Binding this site on an HTH LytTR-type domain-containing protein means pairing with a mixed surface of strands and loops, where tyrosine rings lie among polar side chains, charges and backbone groups. A binder has to cover the nonpolar patches while replacing the hydrogen bonds that buried polar groups would otherwise make with water.

Target sequence: MKKLKVKLEIDPDNQESEVIIKANKITPEIERIYRKLQDESSQPDQITGVKDDKAYYLDLNQILFFETADKQVMAHTLNYSYAVKYKLYELENLLGGQFMRVSKSTILNLDQIYALTKSISNCQIQFHHSYKTVYVSRRYYRELKDKLNERRAY

Starting minibinder, 71 residues: QNPSEENKKMIERLFRLLKRYKQRLSRLNEELAELEGSGSSEEIARIEEEIERVIKIIKAIERRIDRLNNQ

Folding the sequences together gives this model.
């Protein structure tokens, strides 16, 4: 039927890992899988954050957004924040397509969006199980909508 | 004394304050929408400036909650 056969081969002699998608044509399902694999393969799995003089190794999937406050970039999780050594423009180059700059001060994790409320002057982003919000500047709103449409059916 | 209990009460107060400012932001956006096409550029600019101020306050309240949670 429409099943994608998945096979895992482990060879200790391989110096690098690869993923090969074999198909006779590009379908929407294949394109979604390919895009997701590219995002994961092009970015680190973790980023180092500092809180209370301790180093934490943060999974990118736990980060809701990065925000500059007082000239320091903070990685925000559900309940905590951690100082990171990168500036926002460096994070844009380091991180994959699930992270997007949405204002002068904020990079948003598109995979963490729970709700979006549009008003005339701004767009408010809410996250599941967190009081924290992100406000998207009007300059970035078109690009945000385009990226969300690519990631969602409809 | 239990500082964790005082932090919980402060966080609850901050959440109530956060809710009130988010409601004010919603009303300001409605006022701006009512002025679209009919309001002067000066009236629109004043409301947009107030919206920016309220957003800064909301973010400051959220940061204070974050700091209390990090203790």
């Amino acid at each position: 039927m429409k099943k994608l056969k998945v096979k895992l081969e482990i060879d200790p002699d391989n110096q690098e890992s690869e993923v090969i998608i074999k198909a006779n044509k590009i379908t929407p399902e294949i394109e979604r899988i390919y895009r997701k694999l590219q995002d994961e393969s092009s970015q680190p799995d973790q980023i180092t954050g500092v809180k209370d003089d301790k180093a934490y190794y943060l999974d990118l999937n736990q980060i809701l957004f990065f925000e500059t406050a007082d000239k320091q970039v903070m990685a925000h999780t559900l309940n905590y924040s951690y100082a990171v050594k990168y500036k926002l423009y460096e994070l844009e180059n380091l991180l994959g397509g699930q992270f997007m700059r949405v204002s002068k001060s904020t990079i948003l994790n598109l995979d963490q969006i729970y709700a979006l409320t549009k008003s005339i002057s701004n767009c408010q982003i809410q996250f599941h199980h967190s009081y924290k919000t992100v406000y998207v500047s009007r300059r970035y709103y078109r690009e945000l909508k385009d990226k969300l449409n690519e990631r969602r059916a409809y | 004394q239990n500082p964790s209990e005082e932090n919980k009460k402060m966080i609850e107060r901050l959440f109530r304050l956060l809710k009130r400012y988010k409601q004010r932001l919603s009303r300001l956006n409605e006022e701006l929408a009512e002025l679209e096409g009919s309001g002067s550029s000066e009236e629109i600019a004043r409301i947009e400036e107030e919206i920016e101020r309220v957003i800064k306050i909301i973010k400051a309240i959220e940061r204070r909650i974050d700091r209390l949670n990090n203790q």

Two binder helices face the site. Structures and binding outcomes alike are computed with a model, not measured. Target residues are labelled as such, and all others belong to the binder.

## Trial 1: N29W and E62R

Together, N29W and E62R are predicted to greatly destabilize the starting complex. N29, on helix 1, hydrogen-bonds to target S119 and S121, while E62, on helix 2, lies against target Y131 and K132 and hydrogen-bonds to the backbone and side chain of target T133. The variant cannot be placed reliably, and either the added bulk or the reversed charge could be responsible. The start remains the running best.

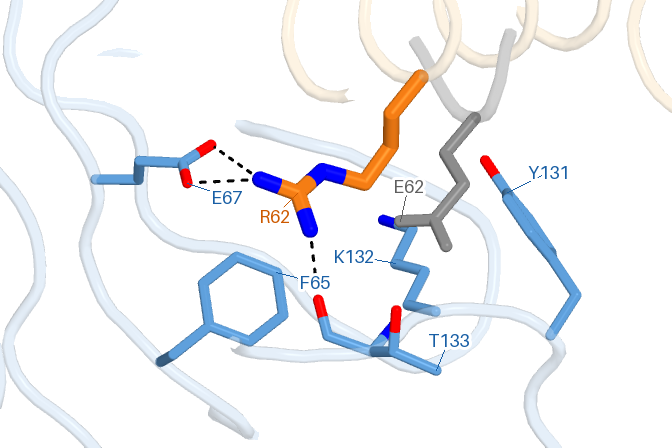
E62R with target F65, E67, Y131, K132 and T133, showing the old side chain in gray, the new in orange and target residues in blue. These views use one predicted model apiece and draw its polar contacts as dashes; some don't hold up in repeat predictions, and the text doesn't count them.

## Trial 2: L25Q and D66T

With L25Q and D66T, predicted binding is greatly improved, and both changes are carried forward. On helix 1, Q25 keeps the leucine's contact with target Y135 and adds hydrogen bonds to target N122 and Y135. On helix 2, T66 gives up the aspartate's salt bridge to target K132 and hydrogen bond to target S81, but rests against target Y80, S81 and K132 and adds a hydrogen bond to target Y131. Elsewhere, K22 and N69 gain hydrogen bonds to the backbone of target Y131 and N79, respectively, while N29 loses its bond to target S119. Neutral polar side chains may suit these tyrosine-lined patches because they can both pack and hydrogen-bond, although neither change is tested alone.

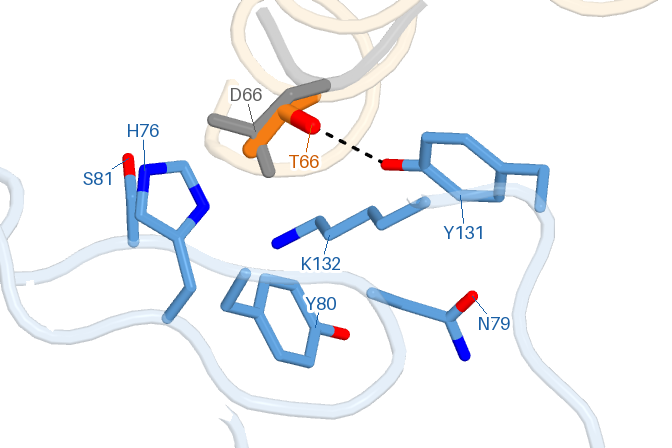
D66T with target H76, N79, Y80, S81, Y131 and K132.

## Trial 3: E62D and I65V

The variant carrying E62D and I65V ranks far lower than the running best and is dropped. Both changes shorten helix 2 side chains that touch target Y131, and no dependable binding mode emerges. Aspartate keeps the charge but may not reach target T133, and valine may cover less of the tyrosine.

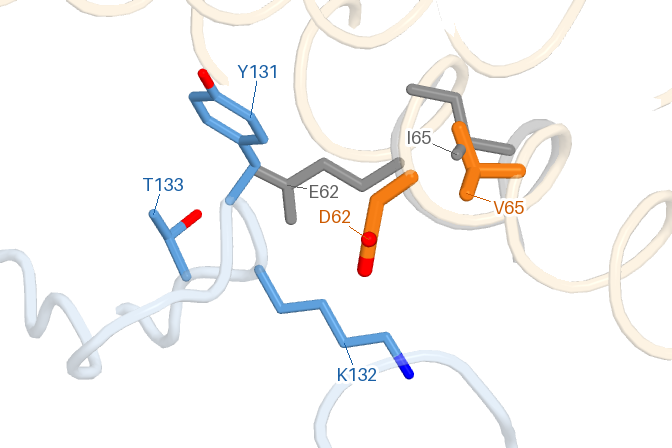
E62D and I65V with target Y131, K132 and T133.

## Trial 4: K59R and R63D

After K59R and R63D, the design is predicted to bind much more weakly, so neither change is kept. On helix 2, R59 retains the lysine's salt bridge to target E67 and hydrogen bond to the target T133 backbone, but leans on target F65 instead of Y135. D63 loses the arginine's salt bridge to target E67 and may repel that residue. The binder also shifts, and Q25 loses its hydrogen bond to target Y135.

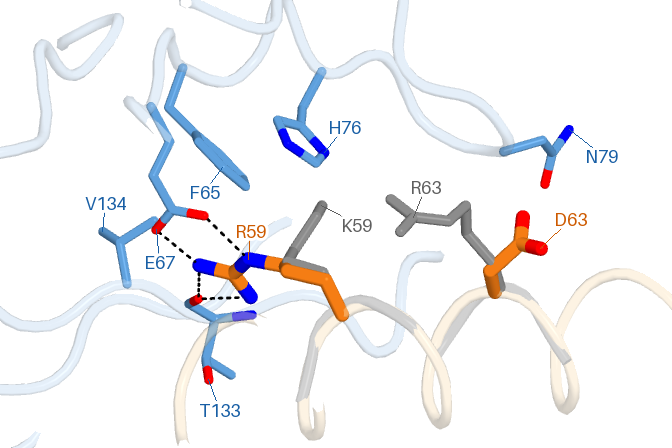
K59R and R63D with target F65, E67, H76, N79, T133 and V134, with the old binder overlaid on the new pose.

## Trial 5: E62R and N69S

Combining E62R with N69S sharply reduces predicted binding, and the running best stands. N69, near the end of helix 2, touches target N79 and Y80 and hydrogen-bonds to target Y131 and the target N79 backbone. The variant's placement is uncertain, but serine may be too short for those bonds, and arginine cannot accept hydrogen bonds from target T133 as glutamate can.

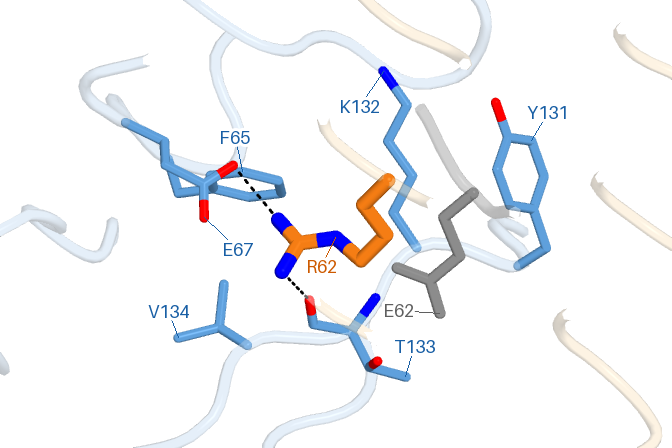
E62R with target F65, E67, Y131, K132, T133 and V134.

## Trial 6: I55L and N69S

The pairing of I55L and N69S ranks lower and is set aside. L55, on helix 2, touches target N122 and Y135 just as isoleucine does, whereas S69 keeps only the contact with target Y80. The lost bonds at position 69 are a plausible cause, though Q25 also loses its bond to target Y135 and the leucine may contribute.

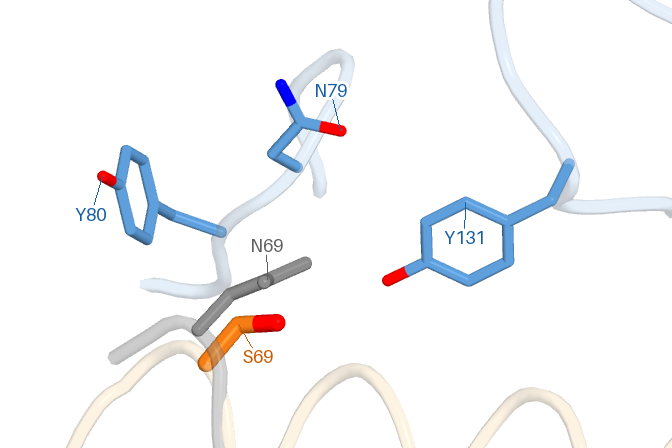
N69S with target N79, Y80 and Y131.

## Trial 7: F15S and E62L

By the model, F15S and E62L make the design far less likely to bind, and both are discarded. F15, on helix 1, sits against target Y131, to which serine would offer little surface. Leucine at 62 has no side-chain group to bond with target T133. Both explanations are tentative, as the model finds no convincing arrangement of the complex.

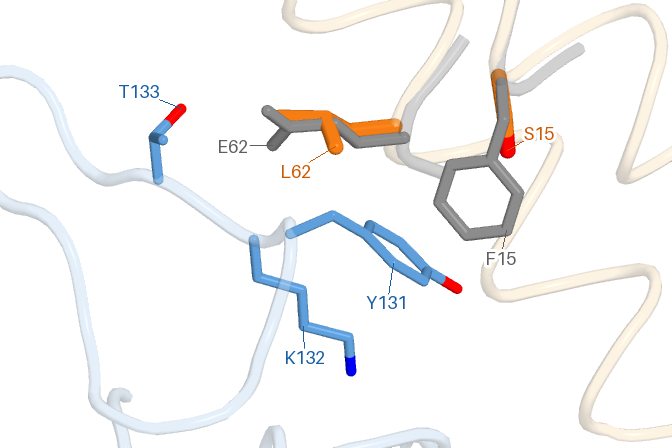
E62L and F15S with target Y131, K132 and T133.

## Trial 8: I58M and E62N

I58M with E62N is predicted to destabilize the complex severely, leaving the running best in place. I58, on helix 2, only grazes target T133 and Y135, and the variant's contacts cannot be assigned. Asparagine lacks the reach and charge that glutamate brings to target T133, although a poor fit of methionine cannot be excluded.

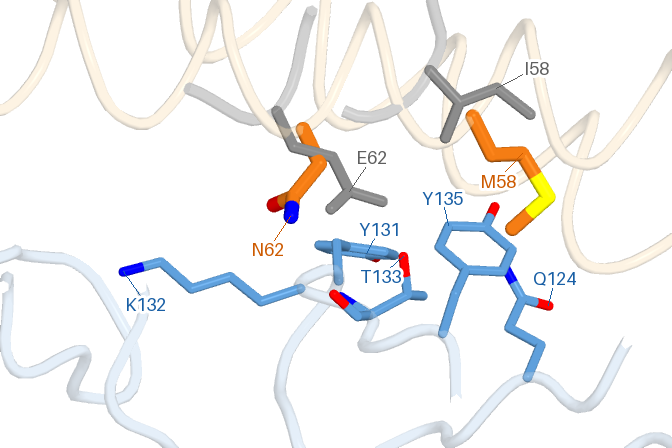
E62N and I58M with target Q124, Y131, K132, T133 and Y135.

## Trial 9: E62R and N70D

A design bearing E62R and N70D ranks far lower and is not retained. In the running best, N70 touches target K51 and hydrogen-bonds to the backbone and side chain of target S81. Aspartate lacks the amide's hydrogen-bond donor, which may compound the loss of E62, but the model cannot settle on a bound position.

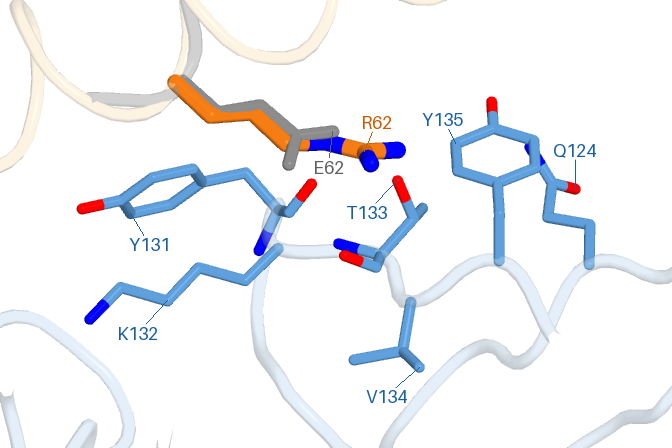
E62R with target Q124, Y131, K132, T133, V134 and Y135, with the variant overlaid on the earlier pose.

## Trial 10: F15L and N69Y

With F15L and N69Y, the design is predicted to bind more tightly and becomes the running best. L15 preserves the contact with target Y131. Y69 gives up the asparagine's hydrogen bonds and lies against target N79, Y80 and Y131, while the backbone of Q1 gains a hydrogen bond to target Y80. An aromatic ring may repay the lost bonds through broader packing, as serine could not, but the gain belongs to the pair of changes.

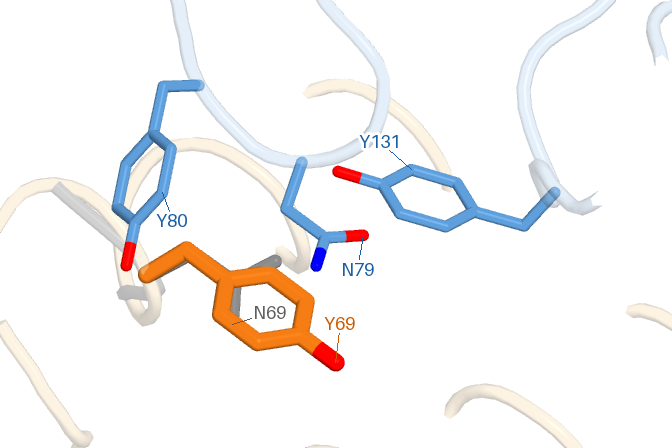
N69Y with target N79, Y80 and Y131.

## Trial 11: E5P and R63Y

E5P and R63Y leave predicted binding essentially unchanged and are not adopted. Position 5, early in helix 1, makes no lasting target contact as either residue. R63 no longer holds a steady contact in the running best, and Y63 merely brushes target D70, so the interface changes little.

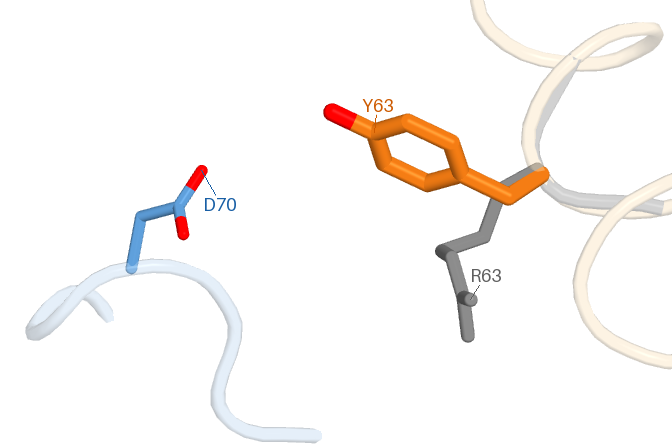
R63Y with target D70.

## Trial 12: S40T and R63Y

When S40T accompanies R63Y, predicted binding is reduced, and the running best is kept. Neither serine nor threonine at loop position 40 engages the target, and Y63 again only skims target D70. The contacts do not explain the decline.

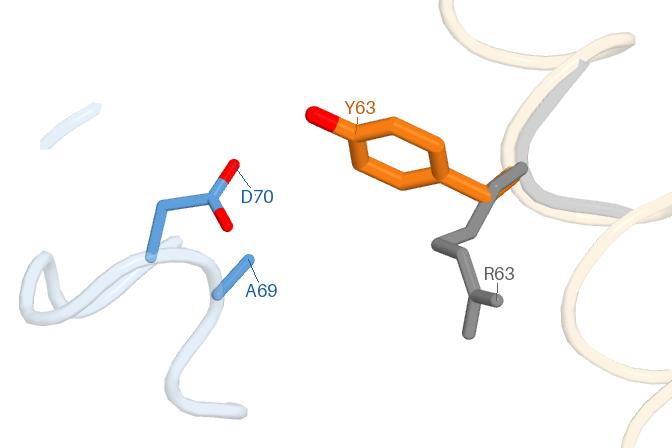
R63Y with target A69 and D70.

## Trial 13: E62K and Y69V

E62K and Y69V are predicted to destabilize the complex greatly and are rejected. No trustworthy bound structure results. Lysine presumably cannot reproduce the glutamate's bonds to target T133, and valine is probably too small to span target N79, Y80 and Y131.

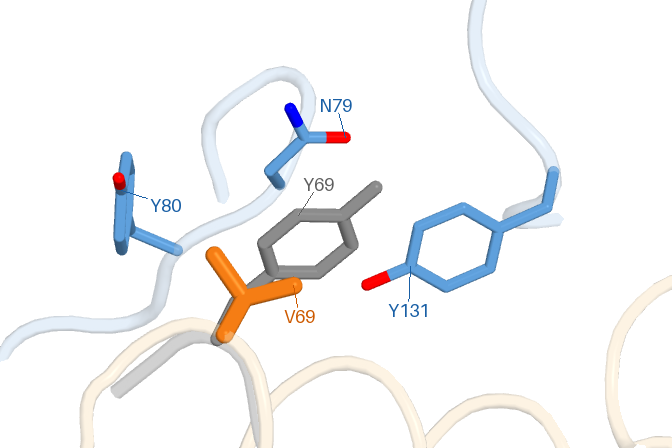
Y69V with target N79, Y80 and Y131, with the variant overlaid on the earlier pose.

## Trial 14: L15A and K59R

The L15A and K59R variant is much less likely to bind, by the model, and goes no further. Its orientation on the target is unresolved. Alanine may lose contact with target Y131, and the bulkier arginine may fit poorly where lysine meets target E67, T133 and Y135.

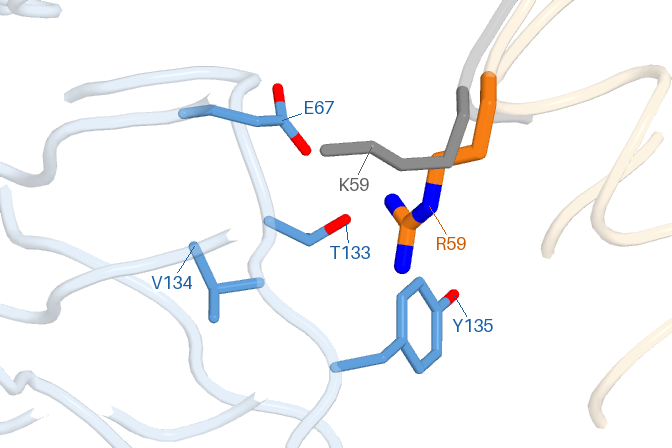
K59R with target E67, T133, V134 and Y135, with the variant overlaid on the earlier pose.

## Trial 15: Q1R and K22V

Given Q1R and K22V, the design is predicted to bind more weakly, so both are left behind. The N-terminal R1 keeps the hydrogen bond to target Y80, which uses the binder's backbone. V22, on helix 1, loses the lysine's bond to the target Y131 backbone, making it the likelier cause.

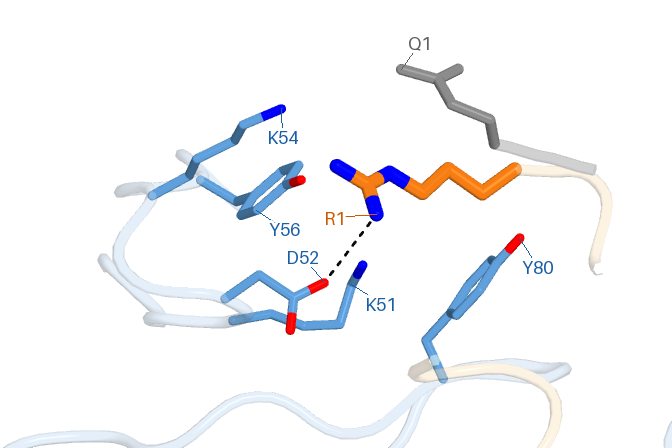
Q1R with target K51, D52, K54, Y56 and Y80.

## Trial 16: Q1W and L32V

The combination of Q1W and L32V ranks about level with the running best and does not replace it. W1 loses the backbone bond to target Y80, V32 on helix 1 maintains the leucine's contact with target I120, and E48 gains a hydrogen bond to target S121. These differences may be minor or may offset one another.

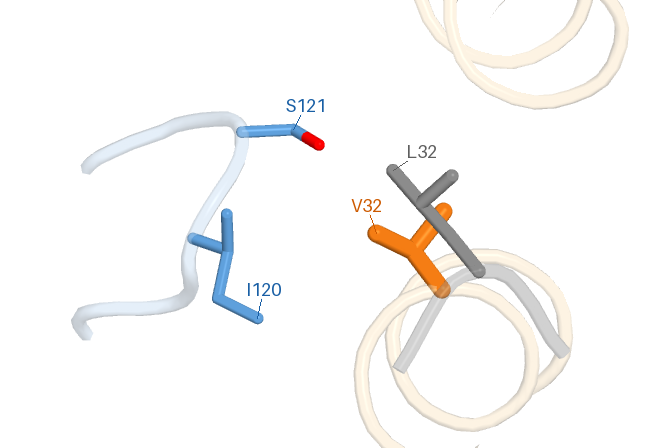
L32V with target I120 and S121.

## The resulting design

The overall best is the design from trial 10, which carries F15L, L25Q, D66T and N69Y. It ranks far higher than the start, and its interface is predicted with confidence.

Final sequence: QNPSEENKKMIERLLRLLKRYKQRQSRLNEELAELEGSGSSEEIARIEEEIERVIKIIKAIERRITRLYNQ

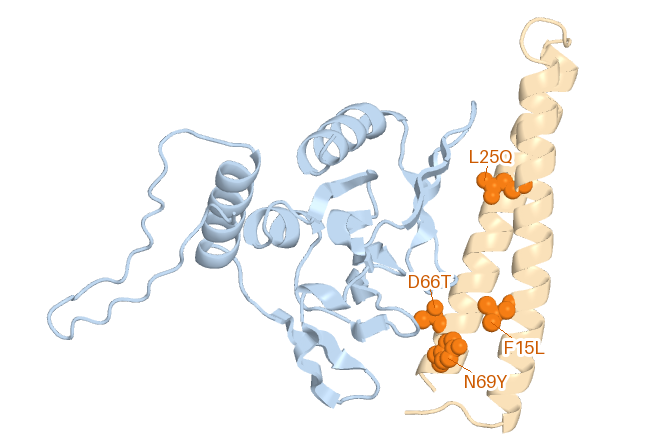
The final complex, with the target in pale blue, the binder in pale orange and side chains that differ from the start as orange spheres.

The predictions favor a binder that hydrogen-bonds to the target's backbone and covers the neighboring tyrosines. Glutamate at 62 and lysine at 59 engage the backbone of target T133, with K59 also pairing with target E67. Lysine at 22 and asparagine at 70 reach the backbone of target Y131 and S81, respectively. The preferred design places glutamine at 25 beside target N122 and Y135, and threonine at 66 and tyrosine at 69 against target Y80 and Y131. Nonpolar side chains complete the interface, with L15 and I65 on target Y131, I55 on target Y135, and leucine or valine at 32 on target I120.

The predictions argue most consistently against replacing E62, since every variant with arginine, lysine, aspartate, asparagine or leucine there ranks far lower. They also disfavor variants with arginine at 59, aspartate at 63, or small side chains at 15, 22 or 69. Because every change is tested alongside another, these single-position preferences remain inferences.